Student: The target is a cyclophilin TM1367-like domain-containing protein, with this sequence: MQMWLEIGTLKLKIALNNTLTARKVWEALPIESKVNTWGDEIYFDIPVELEQERPQETVEIGDVAYWPPGRALCVFFGPTPISGPGEIRPYSPVTVIGKVVEGKLGALKSIRDGEKVRLTRVED

The starting nanobody is: EVQLVESGGGLVQPGGSLRLSCAASGFTVYDNYMYWVRQAPGKGLEWVSEIKNRSGETKYPQSVRGRFTISRDNAKNTLYLQMNSLRPEDTAVYYCAKNADIDEDDDDGINDVVRGQGTLVTVSS

Predicted complex (target, then binder):
Amino acid sequence: MQMWLEIGTLKLKIALNNTLTARKVWEALPIESKVNTWGDEIYFDIPVELEQERPQETVEIGDVAYWPPGRALCVFFGPTPISGPGEIRPYSPVTVIGKVVEGKLGALKSIRDGEKVRLTRVED
Amino acid sequence: EVQLVESGGGLVQPGGSLRLSCAASGFTVYDNYMYWVRQAPGKGLEWVSEIKNRSGETKYPQSVRGRFTISRDNAKNTLYLQMNSLRPEDTAVYYCAKNADIDEDDDDGINDVVRGQGTLVTVSS
Repeated sequence: MQMWLEIGTLKLKIALNNTLTARKVWEALPIESKVNTWGDEIYFDIPVELEQERPQETVEIGDVAYWPPGRALCVFFGPTPISGPGEIRPYSPVTVIGKVVEGKLGALKSIRDGEKVRLTRVED
Repeated sequence: EVQLVESGGGLVQPGGSLRLSCAASGFTVYDNYMYWVRQAPGKGLEWVSEIKNRSGETKYPQSVRGRFTISRDNAKNTLYLQMNSLRPEDTAVYYCAKNADIDEDDDDGINDVVRGQGTLVTVSS
């Protein structure tokens, strides 16, 4: 399962993993929302409400995760304000549901709060 | 070289106020996302405030909203944190921080967040 993340002209391809949360996100596509930023993380609310599975306190560059307190999907492209050296630390534990596999991840640095984000299924 | 030097910490009674300063060099505060974070004894880092590059839009967690104010003086290249209505649980070392740079030519590197040495705030009767 793969999906597109689009913000303006930026387009990232995300490969979803085999978590229940990833499948529920897939089933909810297409999704439109508005971006929030926090350090080198974007996040936005999605129409998915689930209890957390497989919580992680740190993530890796390009990870896509579900953050239950905000009912939000997160994309990490570098350290957050609370990351230690060489780590990427979400505000609170997240469920990693996928990874960015194509596109200019670093372009997320230029994205501002309130920009429209769209998630759609990758079609052949 | 990027440097951040915090100052203005000290001992204050509950309900008191302090203003922290962060002198920045090697980059322009106006052009960067800037943060205050803190670390209480024996605990991890806690995010306290953000001011966005250029626009100056600010964000706060609920724990400090209405009590703390982040600001900047672009002419002095200095970041500030005004702390009012201080509580014992605000006792911590306070750090200013600059968002990590993205190296457009280095696709596999993570640049760390730059923080200063910190300034101690103790809220105690």

Tutor: Every structure and outcome here is a prediction, and none rests on a binding measurement.

Student: Numbering each chain sequentially, how does the nanobody mutant N53R+D101G fare?

Tutor: It comes out far ahead in the prediction and becomes the baseline. In CDR2, Asn53 has no lasting contact, while Arg53 sits near the like-charged target Arg112. In CDR3, position 101 only grazes target Lys109 as either aspartate or glycine. Elsewhere, binder Lys52 gains a hydrogen bond to the backbone of target Thr37. That may help, but the substituted residues' own contacts do not explain the gain, and neither can be credited alone.

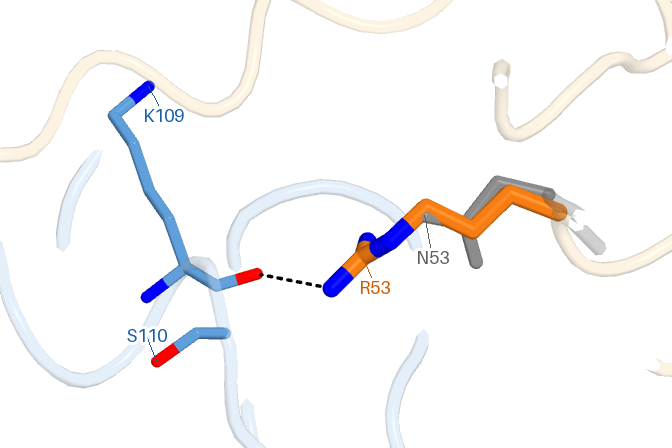
N53R is shown with the old side chain in gray, the new one in orange, and target Lys109 and Ser110 in blue. Only one of the repeated predictions is pictured each time, with dashes for its possible hydrogen bonds; the text counts only contacts that most of the models share.

Student: What about D112E on that baseline?

Tutor: It is predicted to be damaging. Asp112, in CDR3, rests against target Pro85 and hydrogen-bonds to the backbone of target Gly86. Glutamate holds neither contact, and binder Trp47 also loses its packing against target Pro81. Since the charge is unchanged, the extra length probably fits this loop poorly.

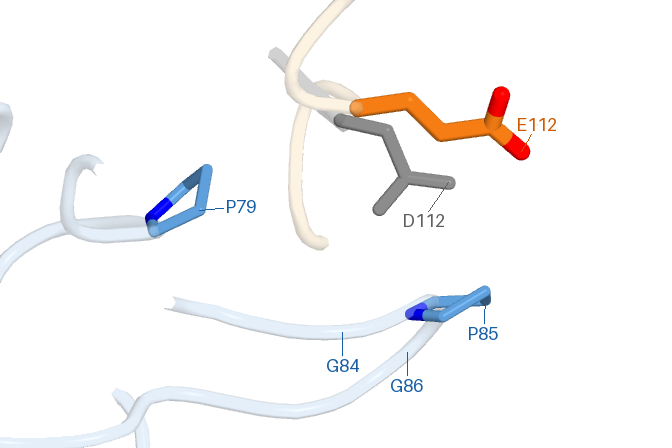
D112E is shown with target Pro79, Gly84, Pro85 and Gly86.

Student: And K52L+D105G?

Tutor: This mutant comes out behind. Lys52, in CDR2, hydrogen-bonds to the side chain and backbone of target Thr37 and forms a salt bridge with target Asp113. Leucine merely lies against that aspartate. Binder position 105 has no stable contact either way, although elsewhere in CDR3 Asn99 and Ile110 gain contacts while Asp112 loses its own. Removing lysine's charged tip is the likeliest cost, but the pair leaves that unproven.

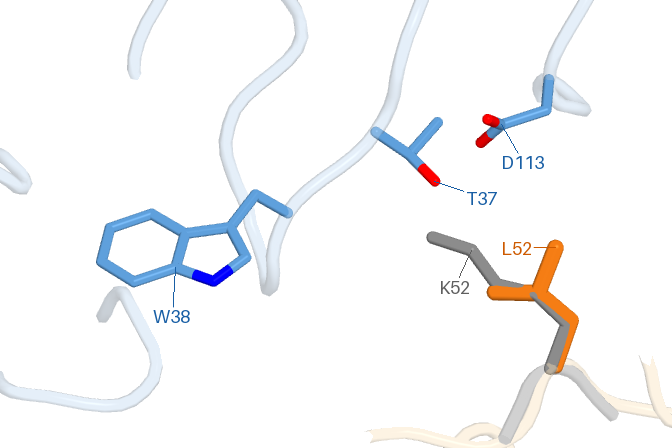
K52L is shown with target Thr37, Trp38 and Asp113.

Student: What does I110Y do?

Tutor: The prediction puts it behind the baseline. Ile110, in CDR3, nestles against target Pro79 and Ile88, whereas tyrosine finds no consistent contact. This nonpolar patch seems to suit a compact aliphatic side chain better than a large ring with a polar tip.

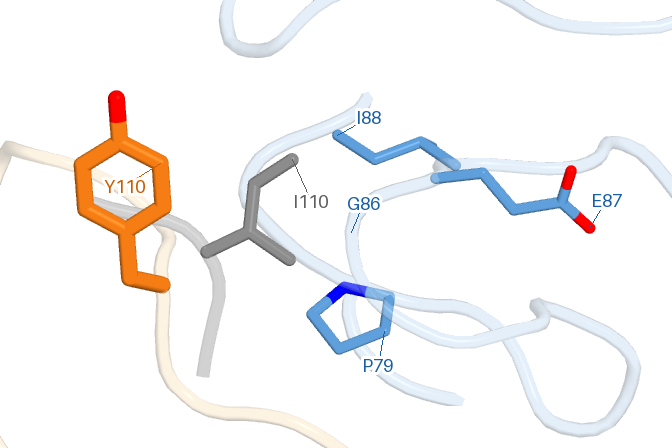
I110Y is shown with target Pro79, Gly86, Glu87 and Ile88.

Student: How does N99S+I102Y compare?

Tutor: It is predicted to be severely damaging. Both positions lie in CDR3. Asn99 packs against target Gly39 and hydrogen-bonds to target Asp40, while serine only brushes that glycine. Binder position 102 stays at the fringe, near target Lys109, and binder Trp47 comes off target Pro81. Serine may be too short to fill the site, though the tyrosine could share the blame.

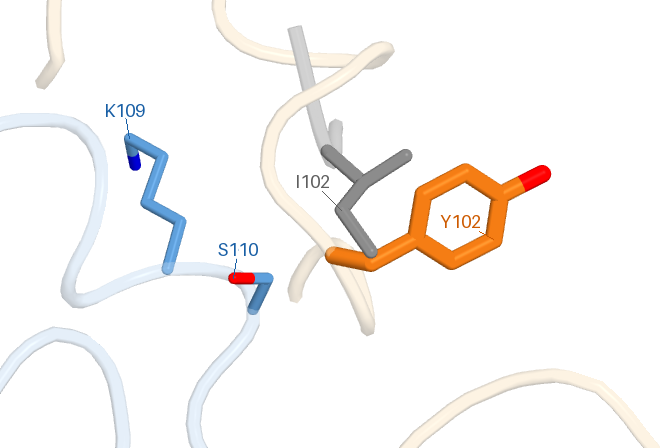
I102Y is shown with target Lys109 and Ser110.

Student: What happens with K52R alone?

Tutor: It falls far behind in the prediction. Lysine engages target Thr37 and Asp113, but with arginine the nanobody cannot be placed reliably, so there are no new contacts to interpret. Positive charge alone is apparently insufficient here. Arginine's broad, flat end group may not fit where lysine's small one does.

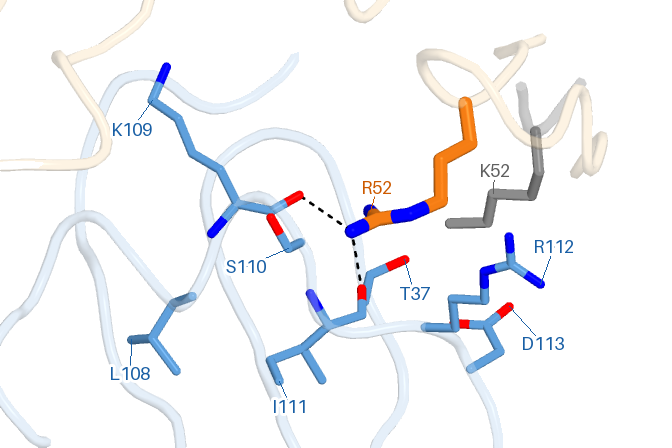
K52R is shown with target residues including Thr37, Ile111, Arg112 and Asp113.

Student: And E104S+D112I?

Tutor: That pair is predicted to be highly damaging. Position 104, in CDR3, only skims the target before and after. Binder Ile112 gives up aspartate's contacts with target Pro85 and Gly86 and scarcely reaches target Pro79. Binder Lys52 gains packing against target Asp113 but loses its bond to the backbone of target Thr37. Isoleucine's side chain cannot accept a hydrogen bond, which may account for part of the loss.

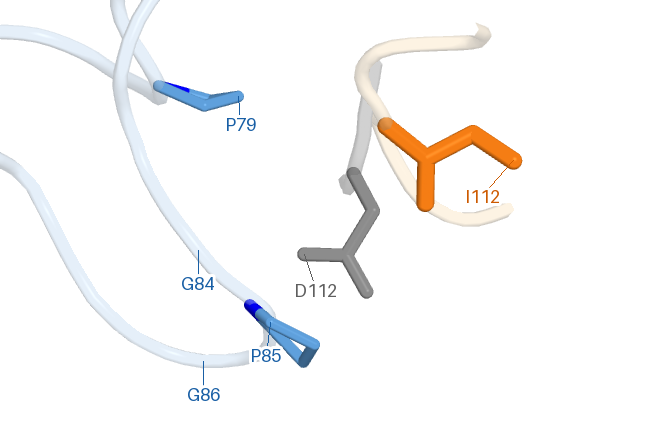
D112I is shown with target Pro79, Gly84, Pro85 and Gly86.

Student: What about K52R+D107K?

Tutor: It comes out far behind. Binder Arg52 leaves lysine's partners, target Thr37 and Asp113, to hydrogen-bond to the backbone of target Ile111 and press against the like-charged target Arg112. Position 107, in CDR3, has no persistent contact in either form, though binder Asp105 gains a salt bridge to target Lys104. Since K52R alone is so costly, it could well explain this result.

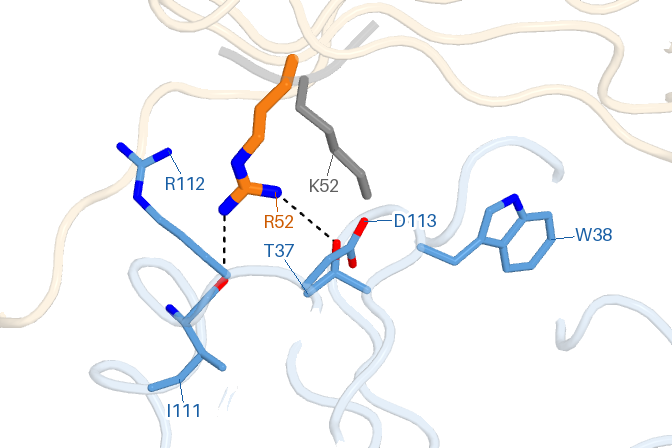
K52R is shown with target Thr37, Trp38, Ile111, Arg112 and Asp113.

Student: How does R53K+D112S do?

Tutor: The prediction is that it is strongly damaging. Binder Lys53 makes no regular contact, ending the close approach to target Arg112. Binder Ser112 loses the hold on target Pro85 and Gly86 and just grazes target Pro79, while binder Trp47 slips off target Pro81. The substitutions cannot be separated, but glutamate, isoleucine and serine all miss aspartate's contacts, suggesting that both its length and its charge matter.

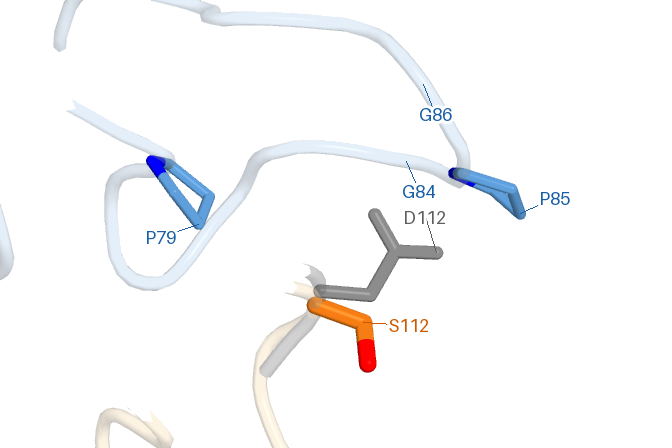
D112S is shown with target Pro79, Gly84, Pro85 and Gly86.

Student: What is the outcome for Y35K+V113L?

Tutor: It lands far behind the baseline. Tyr35, in CDR1, ordinarily lies against target Pro81, and Val113, in CDR3, against target Pro79. The mutant's modelled placement is too uncertain to give contacts. Aromatic rings pack well against proline, so a flexible, charged lysine is plausibly a poor replacement, although leucine may also contribute.

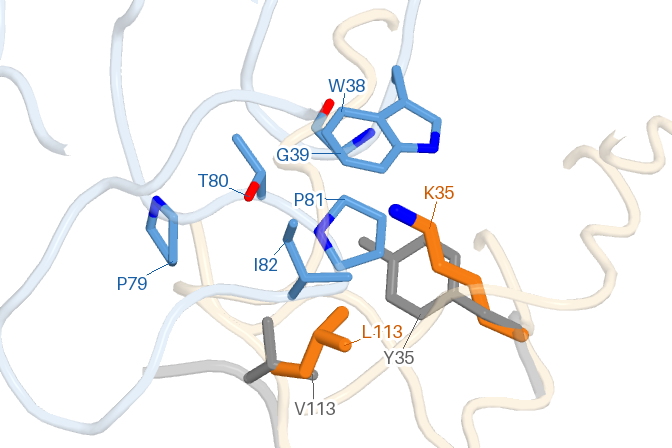
Y35K+V113L is laid onto the baseline's pose, with target Trp38, Gly39 and Pro79 through Ile82.

Student: And N99I+N111P?

Tutor: This mutant is predicted to be advantageous, and both CDR3 substitutions join the baseline. Ile99 trades asparagine's hydrogen bond to target Asp40 for broader packing across target Gly39, Asp40 and Pro79. Binder Pro111 also settles against Pro79, which asparagine hardly reaches. Binder Lys52 and Ile110 gain packing against target Asp113 and Gly86, respectively. Binder Asp112 loses its contacts with target Pro85 and Gly86, so those are dispensable in this setting. Better nonpolar coverage of Pro79 may outweigh the lost hydrogen bonds, with the credit belonging to the pair.

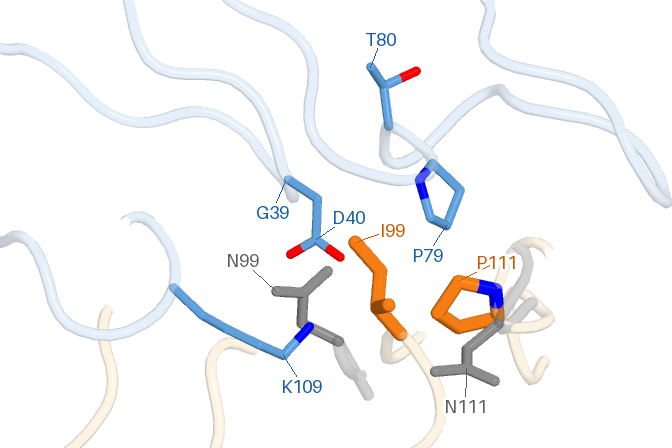
N99I+N111P is shown with target Gly39, Asp40, Pro79, Thr80 and Lys109.

Student: From there, what does I99L+V113L do?

Tutor: It comes out behind in the prediction. Binder Leu99 keeps target Gly39 and Pro79 but loses Asp40. Binder Leu113 replaces valine's packing against target Pro79 with glancing contacts there and at target Thr80 and Ser83. The packing just gained by binder Lys52 and Ile110 also disappears. Both positions remain hydrophobic, so shape probably matters: isoleucine and valine branch closer to the backbone than leucine does.

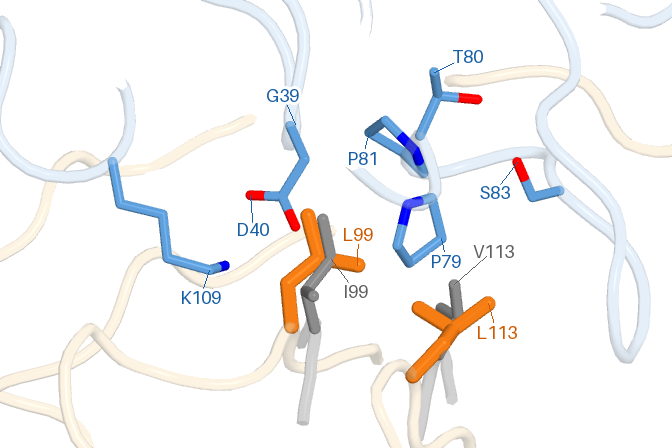
I99L+V113L is shown with target residues including Gly39, Asp40, Pro79, Thr80 and Ser83.

Student: What about Y35K+K52R?

Tutor: It is predicted to be very damaging. In the baseline, binder Tyr35 hydrogen-bonds to the backbone of target Gly39 and covers target Pro81, while binder Lys52 holds target Thr37 and Asp113. No trustworthy arrangement emerges for the mutant. This agrees with the other K52R results and says little about Y35K itself.

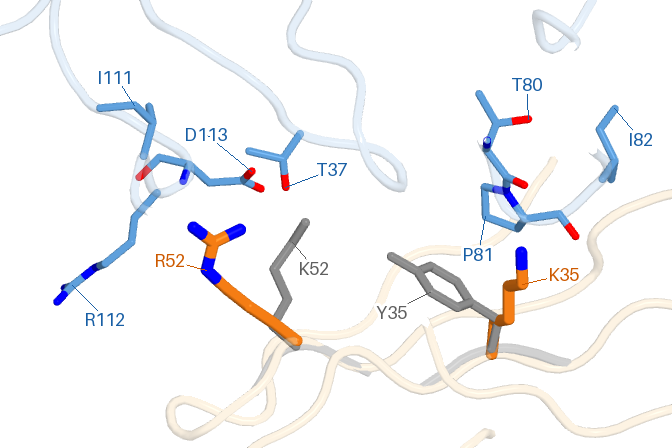
Y35K+K52R is laid onto the baseline's pose, with target residues including Thr37, Pro81, Arg112 and Asp113.

Student: How does K52H fare?

Tutor: The prediction places it far behind. Histidine leaves target Thr37 and Asp113, instead lying against target Ser110 and hydrogen-bonding to the backbone of target Ile111. The whole nanobody shifts. Its Tyr33 takes over from its Tyr35 in bonding to target Gly39, and its Arg53 approaches the like-charged target Lys109. Binder Trp47 loses target Tyr91, and binder Arg115 loses its bond to target Pro81. Shorter and mostly uncharged, histidine presumably cannot anchor CDR2 as lysine does.

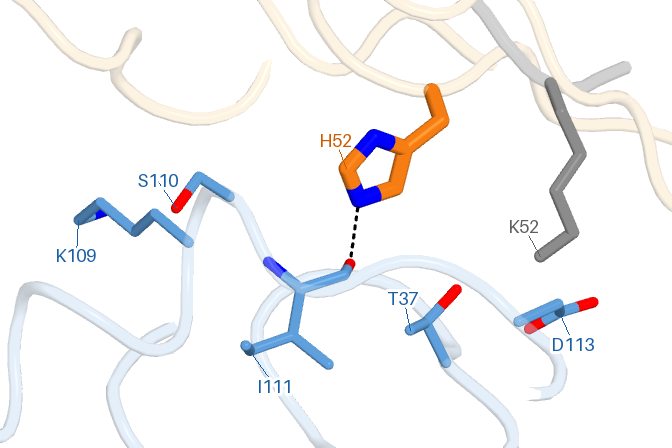
K52H is shown with target Thr37, Lys109, Ser110, Ile111 and Asp113.

Student: And K59Y+V113T?

Tutor: That mutant is predicted to be severely damaging. Lys59, in CDR2, hydrogen-bonds to the backbone of target Thr37 and forms a salt bridge with target Asp113, which tyrosine only brushes. Binder Thr113 has just a faint touch on target Pro79, Thr80 and Ser83, and binder Ile110 loses target Gly86. Threonine resembles valine in shape but is polar, so the cost could come from poorer packing, the missing salt bridge or both.

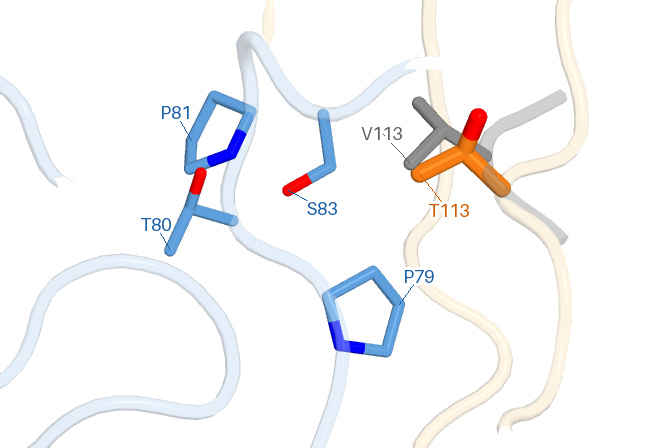
V113T is shown with target Pro79, Thr80, Pro81 and Ser83.

Student: What does Y33D do?

Tutor: It comes out ahead in the prediction and is kept. Tyr33, in CDR1, makes only marginal contact with target Thr37 and Ile111, and aspartate merely skims that threonine. Binder Ile99 exchanges packing against target Asp40 for Thr80, and binder Trp47 loses target Pro81. These contacts do not clearly explain the improvement.

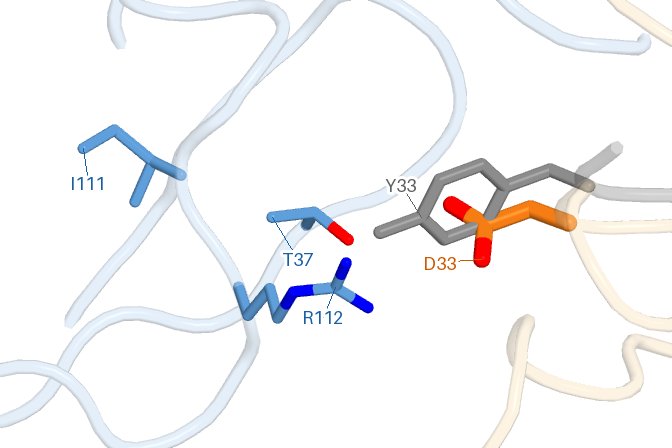
Y33D is shown with target Thr37, Ile111 and Arg112.

Student: Which design is best overall?

Tutor: The one carrying Y33D+N53R+N99I+D101G+N111P. It comes out far ahead of the start, and its interface is predicted with confidence. Its sequence is: EVQLVESGGGLVQPGGSLRLSCAASGFTVYDNDMYWVRQAPGKGLEWVSEIKRRSGETKYPQSVRGRFTISRDNAKNTLYLQMNSLRPEDTAVYYCAKIAGIDEDDDDGIPDVVRGQGTLVTVSS

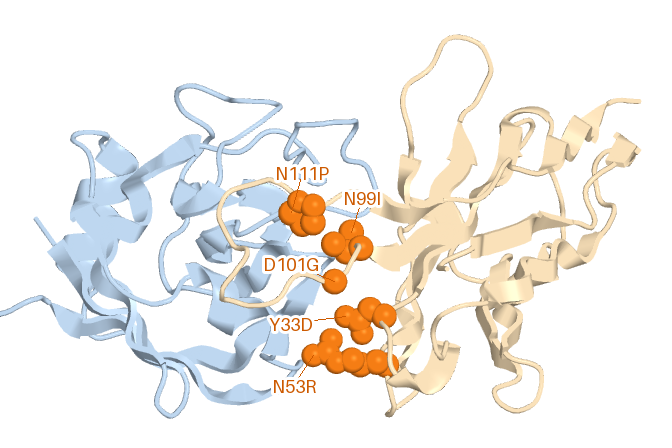
The whole final complex is shown with the target in pale blue, the binder in pale orange, and the side chains that differ from the start as orange spheres.

Student: So what does this target want from a binder?

Tutor: The predictions favor a polar anchor combined with closely fitted nonpolar packing. The anchor is binder Lys52, which joins target Thr37 and Asp113, supported by a salt bridge from binder Lys59 to the same aspartate. The case for Lys52 is clearest, since arginine and histidine are each highly damaging alone.

Around target Pro79, the predictions favor compact nonpolar side chains: binder Ile99, Ile110, Pro111 and Val113. Binder Tyr35 offers a ring to target Pro81 and a hydrogen bond to target Gly39. The nanobody's framework also takes part, although no mutant tests it. Its Val37 and Leu45 meet target Pro81 and Ile82, its Trp47 meets target Trp38 and Tyr91, and its Arg115 bonds to the backbone of target Pro81 and Ser83. Binder Asp33 and the pairing of Arg53 with Gly101 are favored without a clear structural reason.

On the binder, the predictions argue against replacing Lys52, putting tyrosine at 110, or lengthening Asp112, at least while it contacts the target. With less certainty, because the substitutions come in pairs, they also disfavor lysine at 35, tyrosine at 59, serine or leucine at 99, and leucine or threonine at 113. Keeping a residue's charge or hydrophobicity is often not enough on this surface, where length and branching appear to count too.